# Designing a minibinder against a VapC family toxin

The chemical problem at this site was to cover exposed leucines and phenylalanines that lay among arginines, histidines and other polar groups. Burying a greasy surface is generally favorable, but burying the polar groups beside it without giving them partners has a cost.

The target was a bacterial VapC family toxin from a type II toxin-antitoxin system: MSAARARKYVLDTNLFIQAFRAPAANAELQRFHLLFAPFEFLSAVVAQELLAGTRTRADRRKLQRHVLDVFARRGRIVAPSARAWEQSGIVLAELVRREGLALRRDVLLAVSCREAGLVLVTDNGRDFDRIARITNFEFIEPWPVPTHG

The starting design was a three-helix minibinder of 67 residues: NFSDVDDKLLKKIYKIMAKIDKALAKRGDDMTESEIIEIMIRVIEEMADDDDEDLQEVLELLRERRR

Modelled complex:
Amino acid sequence: MSAARARKYVLDTNLFIQAFRAPAANAELQRFHLLFAPFEFLSAVVAQELLAGTRTRADRRKLQRHVLDVFARRGRIVAPSARAWEQSGIVLAELVRREGLALRRDVLLAVSCREAGLVLVTDNGRDFDRIARITNFEFIEPWPVPTHG
Amino acid sequence: NFSDVDDKLLKKIYKIMAKIDKALAKRGDDMTESEIIEIMIRVIEEMADDDDEDLQEVLELLRERRR
């Protein structure tokens, strides 16, 4: 079975934040990183949010050195293209029209994942399900387990 | 909030991920999923302490997936 067809993943921001706060959540993140290392990407949307959440220069340096630089050196940071930004505006307008919801970052993240062929891993299935009704993208609940493919 | 996580553990996990990617880069683009998993196992075995229960569980899961 060719690795080119293997599913590729992006973790939503909250999964990192929960892992940094609680040992049990950290263990789940740890397991995912190791089980899916060749198939994991970091979204620039998520990276921005993680950096914005740091409170000290020391915390920011830790995040940069140990997480962001690792993905960057591996060529695994994915940013929305200009087209994805434009499409996210169209999808957001439709979400507001249909649901009255201005889920700006969620829409941008979903459209970016769709553009890049990535599966979003998130515990916010409610909001992303609403977005998925407007634009076809794939998301799953944490934590996927390895399957023999 | 990120200061609450064990810095040493965090470094180890991300170093393993980077080492896996480096090892895969040496092998070219046409590896099967099984070949990729075998490389992941080898890297993790090299870096896992015998008493690291979490890494040993990951190894068992990867060995099952390899089949």

All structures and effects on binding came from computation, and none was measured in an experiment. Each candidate added one mutation to the template, meaning the best design up to that point.

1. I13->T, in the binder's first helix, was predicted to improve binding. Isoleucine had rested against target Q30, H33 and L34. Threonine kept those neighbors and added a hydrogen bond to Q30, so a small hydroxyl-bearing side chain seemed to suit this partly polar patch. The candidate became the template.

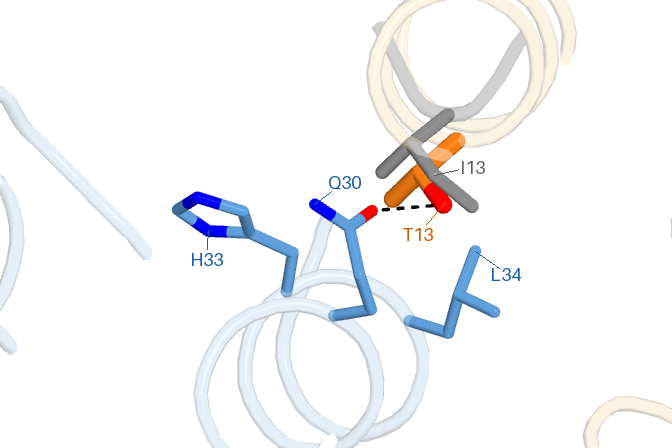
I13->T is shown with the old side chain in gray, the new one in orange, and target Q30, H33 and L34 in blue. Throughout, dashed lines are the polar contacts of just the one model drawn; the text goes by what most predictions agree on, which may be fewer bonds.

2. K8->R, in the same helix, left predicted binding about the same. Neither lysine nor arginine made lasting contact with the target, and the positive charge was conserved, which probably explained the indifference. The template kept K8.

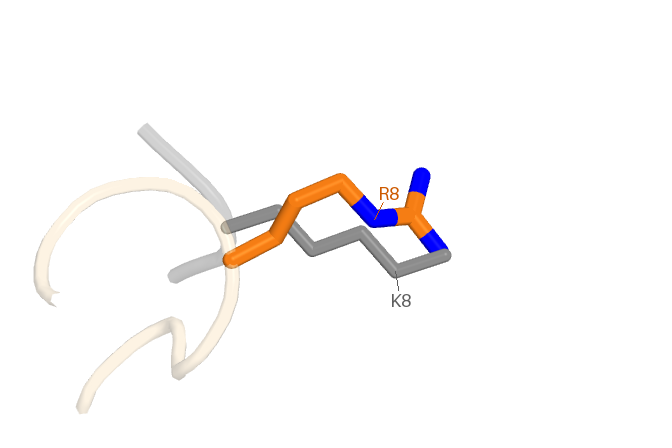
K8->R is shown with no target residue near enough to draw.

3. F2->L, in the binder's N-terminal loop, made no appreciable difference to predicted binding. Phenylalanine had touched target F20, D59, K62 and L63, while leucine touched F20, T54 and L63. In this pose another hydrophobic side chain could apparently serve, but the mutation was not retained.

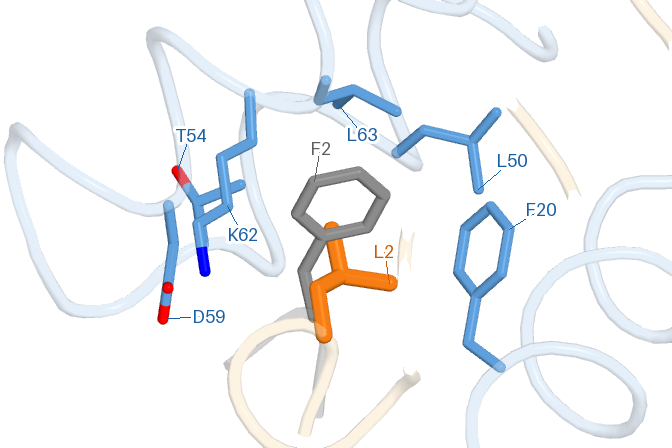
F2->L is shown among target F20, L50, T54, D59, K62 and L63.

4. With D21->N, late in the first helix, binding was predicted to be impaired. Aspartate had formed salt bridges with target R74 and R76, whereas the neutral amide only grazed them. Since the side chains were similar in size, the missing charge was the likely cause. D21 stayed.

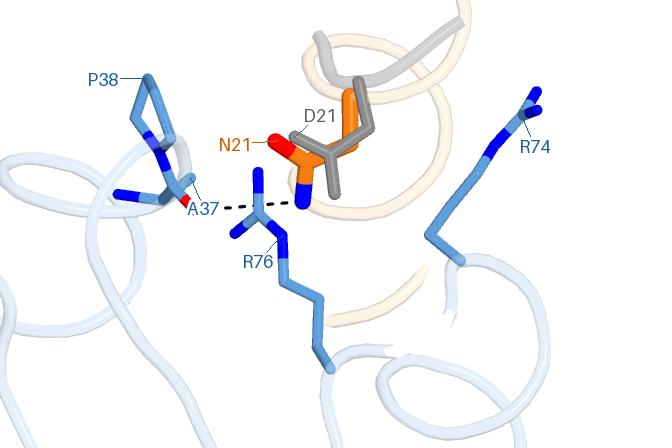
D21->N is shown beside target A37, P38, R74 and R76.

5. A18->L, also in the first helix, brought a predicted improvement in binding. Alanine had hardly reached target R74, and the longer leucine settled against target V70. The pose shifted too: binder N1 and F2 gained backbone hydrogen bonds to target R21 and G53, respectively, while binder T13 lost its bond to target Q30. The benefit may have come from both the packing and the repositioning. L18 joined the template.

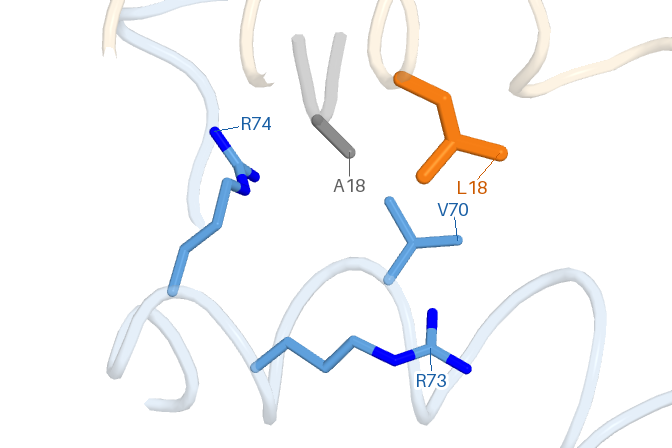
A18->L is shown with target V70, R73 and R74.

6. V5->A, in the N-terminal loop, was predicted to impair binding. Valine had leaned on target F20, but alanine found no stable partner. The binder moved and its loop lost the hydrogen bonds to target R21 and G53, suggesting that valine helped seat this segment. V5 was kept.

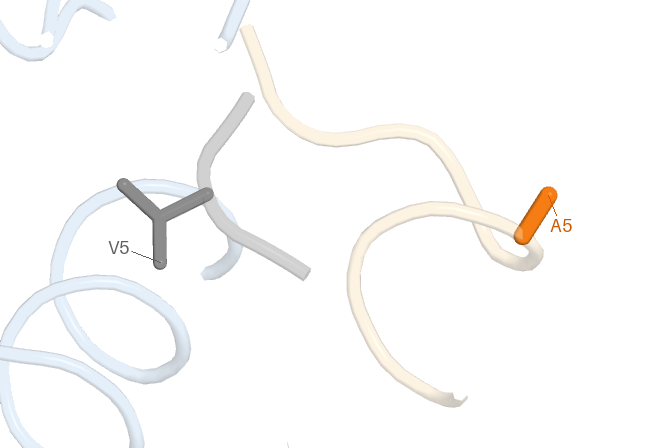
V5->A is shown with the old binder laid onto the new pose and no target residue close enough to draw.

7. For D4->R, next door in the loop, the prediction was impaired binding. Aspartate had only brushed target R21, and arginine held no contact, while the loop's bonds to target R21 and G53 disappeared. Repulsion from R21 was a plausible reason. The template did not change.

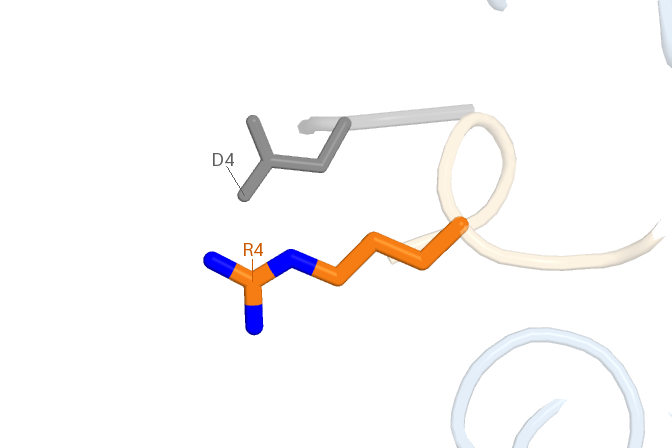
D4->R is shown with the old binder overlaid on the new pose and no target residue within drawing range.

8. D21->Q was predicted to impair binding severely and was discarded. Glutamine lay against target R74, as aspartate had, and even hydrogen-bonded to the backbone of target A37. Yet the pose shifted and the distant loop lost its bonds to target R21 and G53. Both amides had now fared worse than aspartate, hinting at a preference for negative charge, although D21 showed no salt bridge in this template.

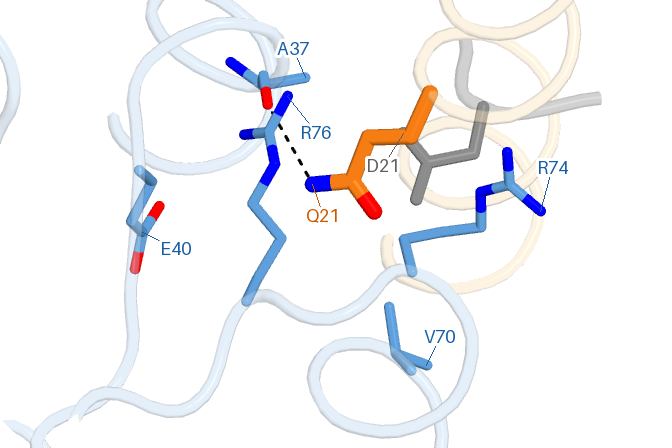
D21->Q is shown near target A37, E40, V70, R74 and R76.

9. F2->Q weakened predicted binding. The phenylalanine had nestled among target I17, G53, T54 and L63, with its backbone bonded to G53. Glutamine sustained none of this, and in the shifted pose binder V5 also left target F20. A polar side chain seemed unable to anchor the loop, and F2 remained.

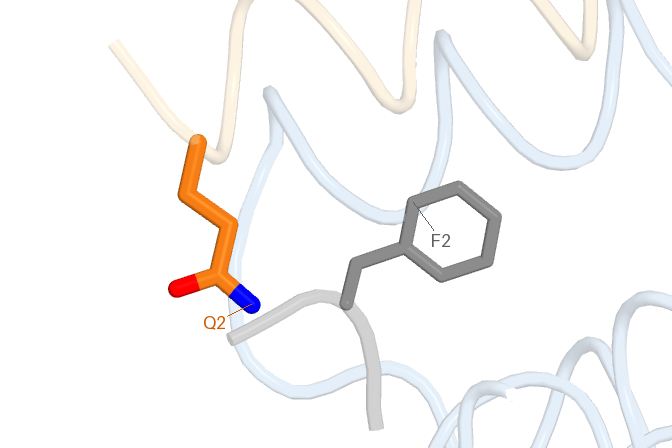
F2->Q is shown with the old binder placed on the new pose and no target residue near enough to include.

10. A large predicted impairment of binding followed T13->L. In the template, threonine touched target F20 and L29 and hydrogen-bonded to N26, with a backbone bond to H33. Leucine instead sat against target Q30, H33 and L34 without those bonds, much like the original isoleucine, and the pose changed. This again suggested that the position favored a small polar residue. T13 stayed.

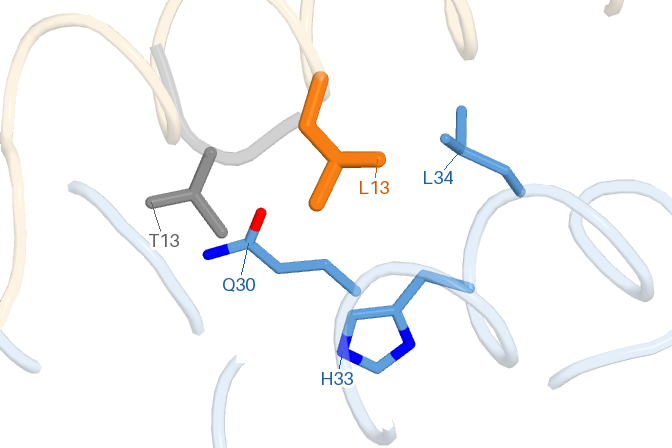
T13->L is shown with target Q30, H33 and L34, the old binder laid onto the new pose.

11. V58->A, in the third helix, was predicted to leave binding essentially unchanged. Valine had covered target L34 and L35, whereas alanine reached only L34. Nearby, the salt bridge to target R31 passed from binder E57 to D54. A smaller nonpolar residue seemed tolerable, but the template kept valine.

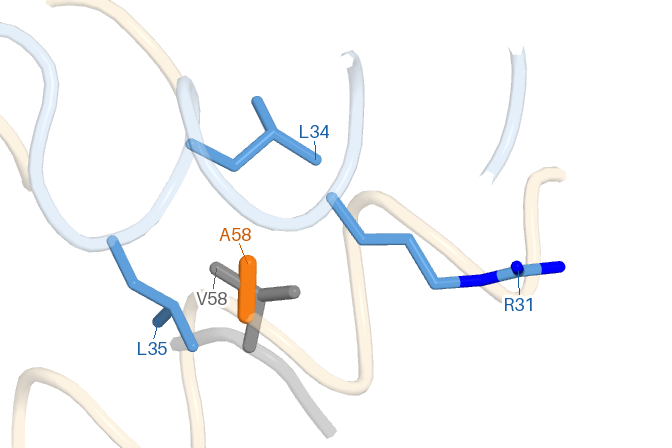
V58->A is shown beside target R31, L34 and L35.

12. After Y14->E, in the first helix, predicted binding held about level. Tyrosine had contacted target F16, H33, V67, V70 and F71 and hydrogen-bonded to E40. In a shifted pose, glutamate touched target H66 and V70 and hydrogen-bonded to H66, perhaps compensating for the lost ring. The mutation was not carried forward.

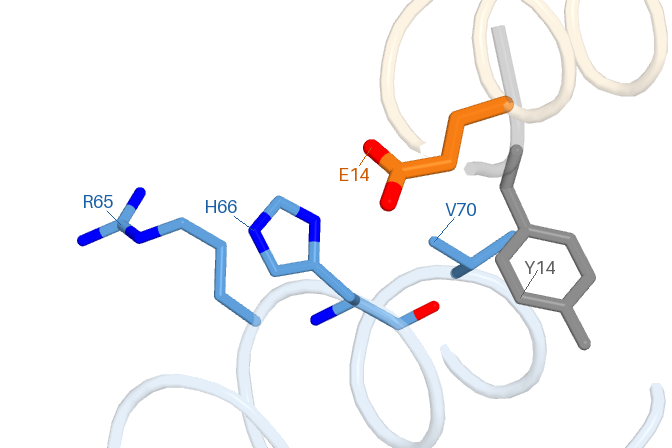
Y14->E is shown with target R65, H66 and V70, the old binder overlaid on the new pose.

13. K11->D, a charge reversal in the first helix, was predicted to improve binding. Lysine had lain against target H66, which aspartate scarcely reached, so the local contacts did not explain the gain. An acid may have been better suited to the vicinity of target K62 and R65. Elsewhere, binder F2 regained target F20 and binder S3 met target R55. This candidate became the template.

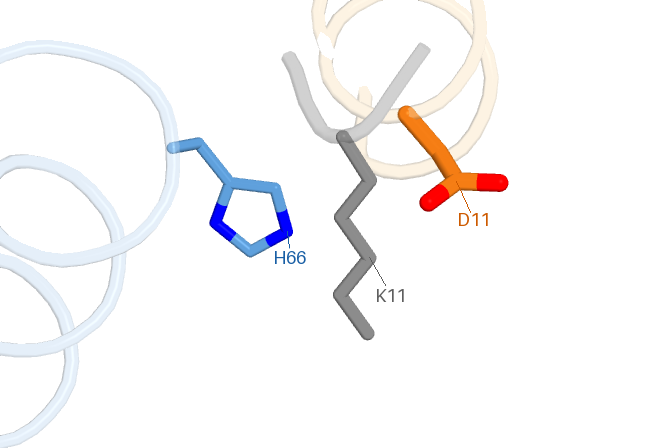
K11->D is shown next to target H66.

14. L61->E, in the third helix, was expected to impair binding. Glutamate preserved leucine's contact with target L35 and added a salt bridge to target R31, but the binder shifted and its loop lost the bonds to target R21 and G53. The new ion pair possibly could not repay the cost of placing a charge against L35. L61 was retained.

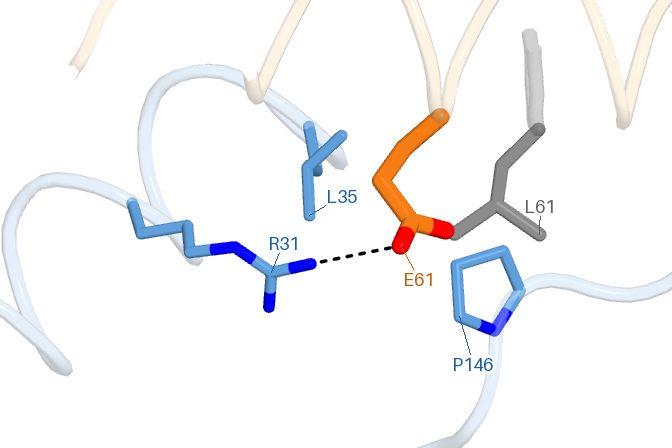
L61->E is shown with target R31, L35 and P146.

15. F2->L, repeated on the newer template, was this time predicted to impair binding. Leucine held on to target F20, D59, K62 and L63, but lost I17 and T54 and traded the backbone bond with G53 for one with K62. The larger ring apparently mattered more in the loop's new arrangement, and it stayed.

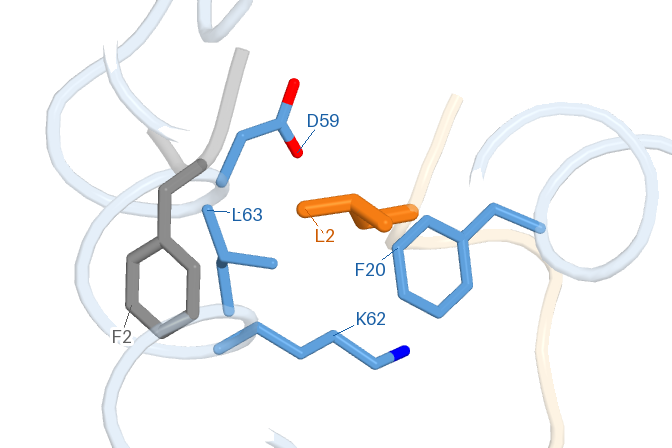
F2->L is shown with target F20, D59, K62 and L63, the old binder laid onto the new pose.

16. Binding was predicted to suffer with Y14->I. Tyrosine now lay along target R65, H66 and V70, while isoleucine reached only H66 and V70, and the pose moved. Because glutamate had been tolerated on an earlier template, ring loss alone was a doubtful explanation; isoleucine's short, branched, wholly nonpolar form may have fitted poorly. Y14 remained.

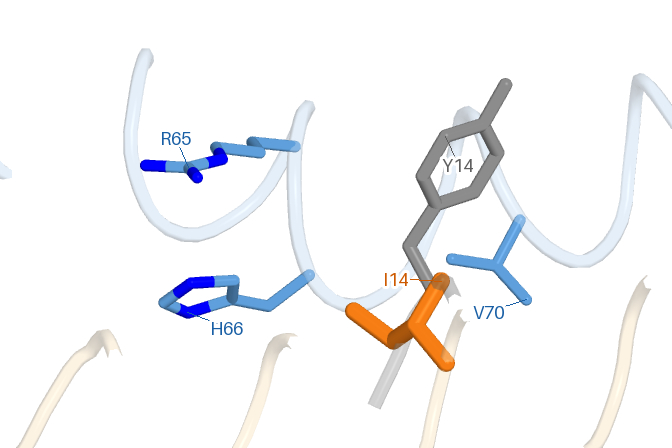
Y14->I is shown with target R65, H66 and V70, the old binder placed on the new pose.

17. E33->W, in the second helix, was predicted to impair binding. Glutamate had touched target A6 and hydrogen-bonded to its backbone. Tryptophan spread across target S2, A6 and F39 but gave up that bond, which the added bulk apparently did not replace. The template kept E33.

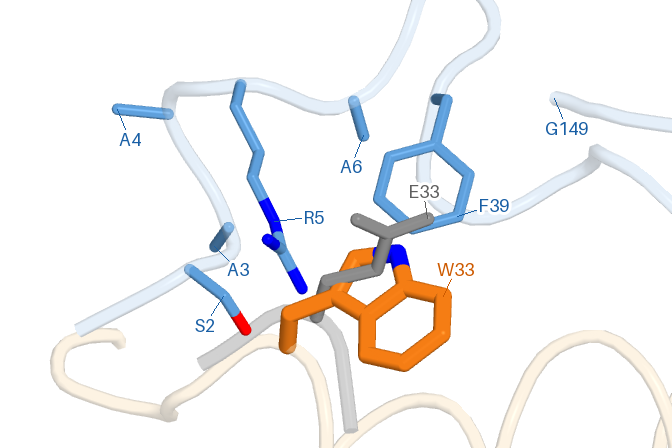
E33->W is shown with target residues including S2, R5, A6 and F39.

18. V58->Q produced a large predicted loss of binding and was rejected. Valine had contacted target L34 and L35, whereas glutamine contacted R31 and L34. Binder M40 also lost target L35, and binder M47 lost target L34. Since alanine had given up L35 harmlessly, the likelier problem was a longer, polar side chain disturbing the hydrophobic cluster.

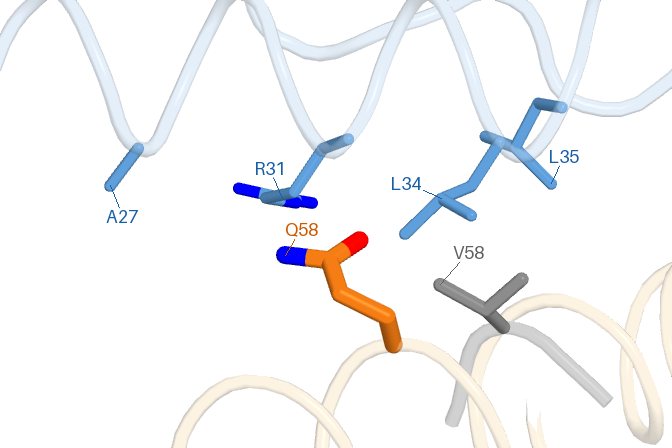
V58->Q is shown among target A27, R31, L34 and L35.

The best design overall was candidate 13, carrying K11->D/I13->T/A18->L, and it was predicted to bind far better than the starting design, with a confidently modelled interface.

Its sequence was: NFSDVDDKLLDKTYKIMLKIDKALAKRGDDMTESEIIEIMIRVIEEMADDDDEDLQEVLELLRERRR

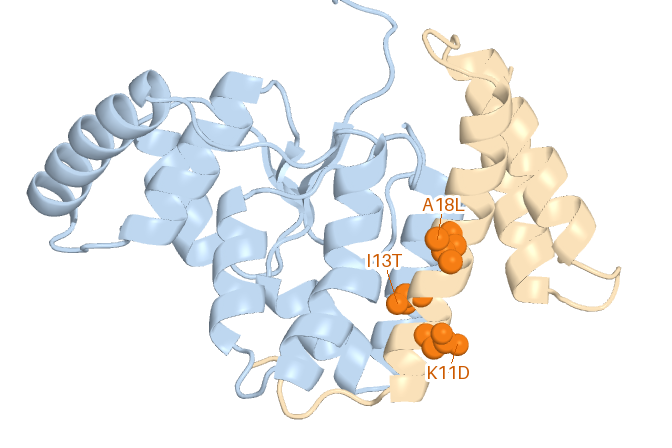
The final complex is shown with the target in pale blue, the binder in pale orange, and side chains that differ from the start as orange spheres.

The predictions favored a binder that surrounded target L34, L35 and P38 with nonpolar side chains, supplied by binder I20, M40, V58, L61 and their neighbors, although only 58 and 61 were varied. Along the first helix, they favored a small hydrogen-bonding residue at 13, leucine at 18, aspartate at 21 facing target R74, and aspartate over lysine at 11. Position 14 accepted tyrosine or, on the template tested, glutamate. The binder's loop did best with phenylalanine at 2 and valine at 5 against target F20, and aspartate at 4 near target R21. Binder E33 provided a hydrogen bond to the target's backbone.

The predictions argued against long polar side chains at binder positions 2, 58 and 61, neutral amides at 21, and branched hydrocarbon side chains at 13 and 14. They also disfavored arginine at 4, alanine at 5 and tryptophan at 33. An added hydrogen bond or salt bridge was no assurance of better predicted binding when the rest of the interface moved around it.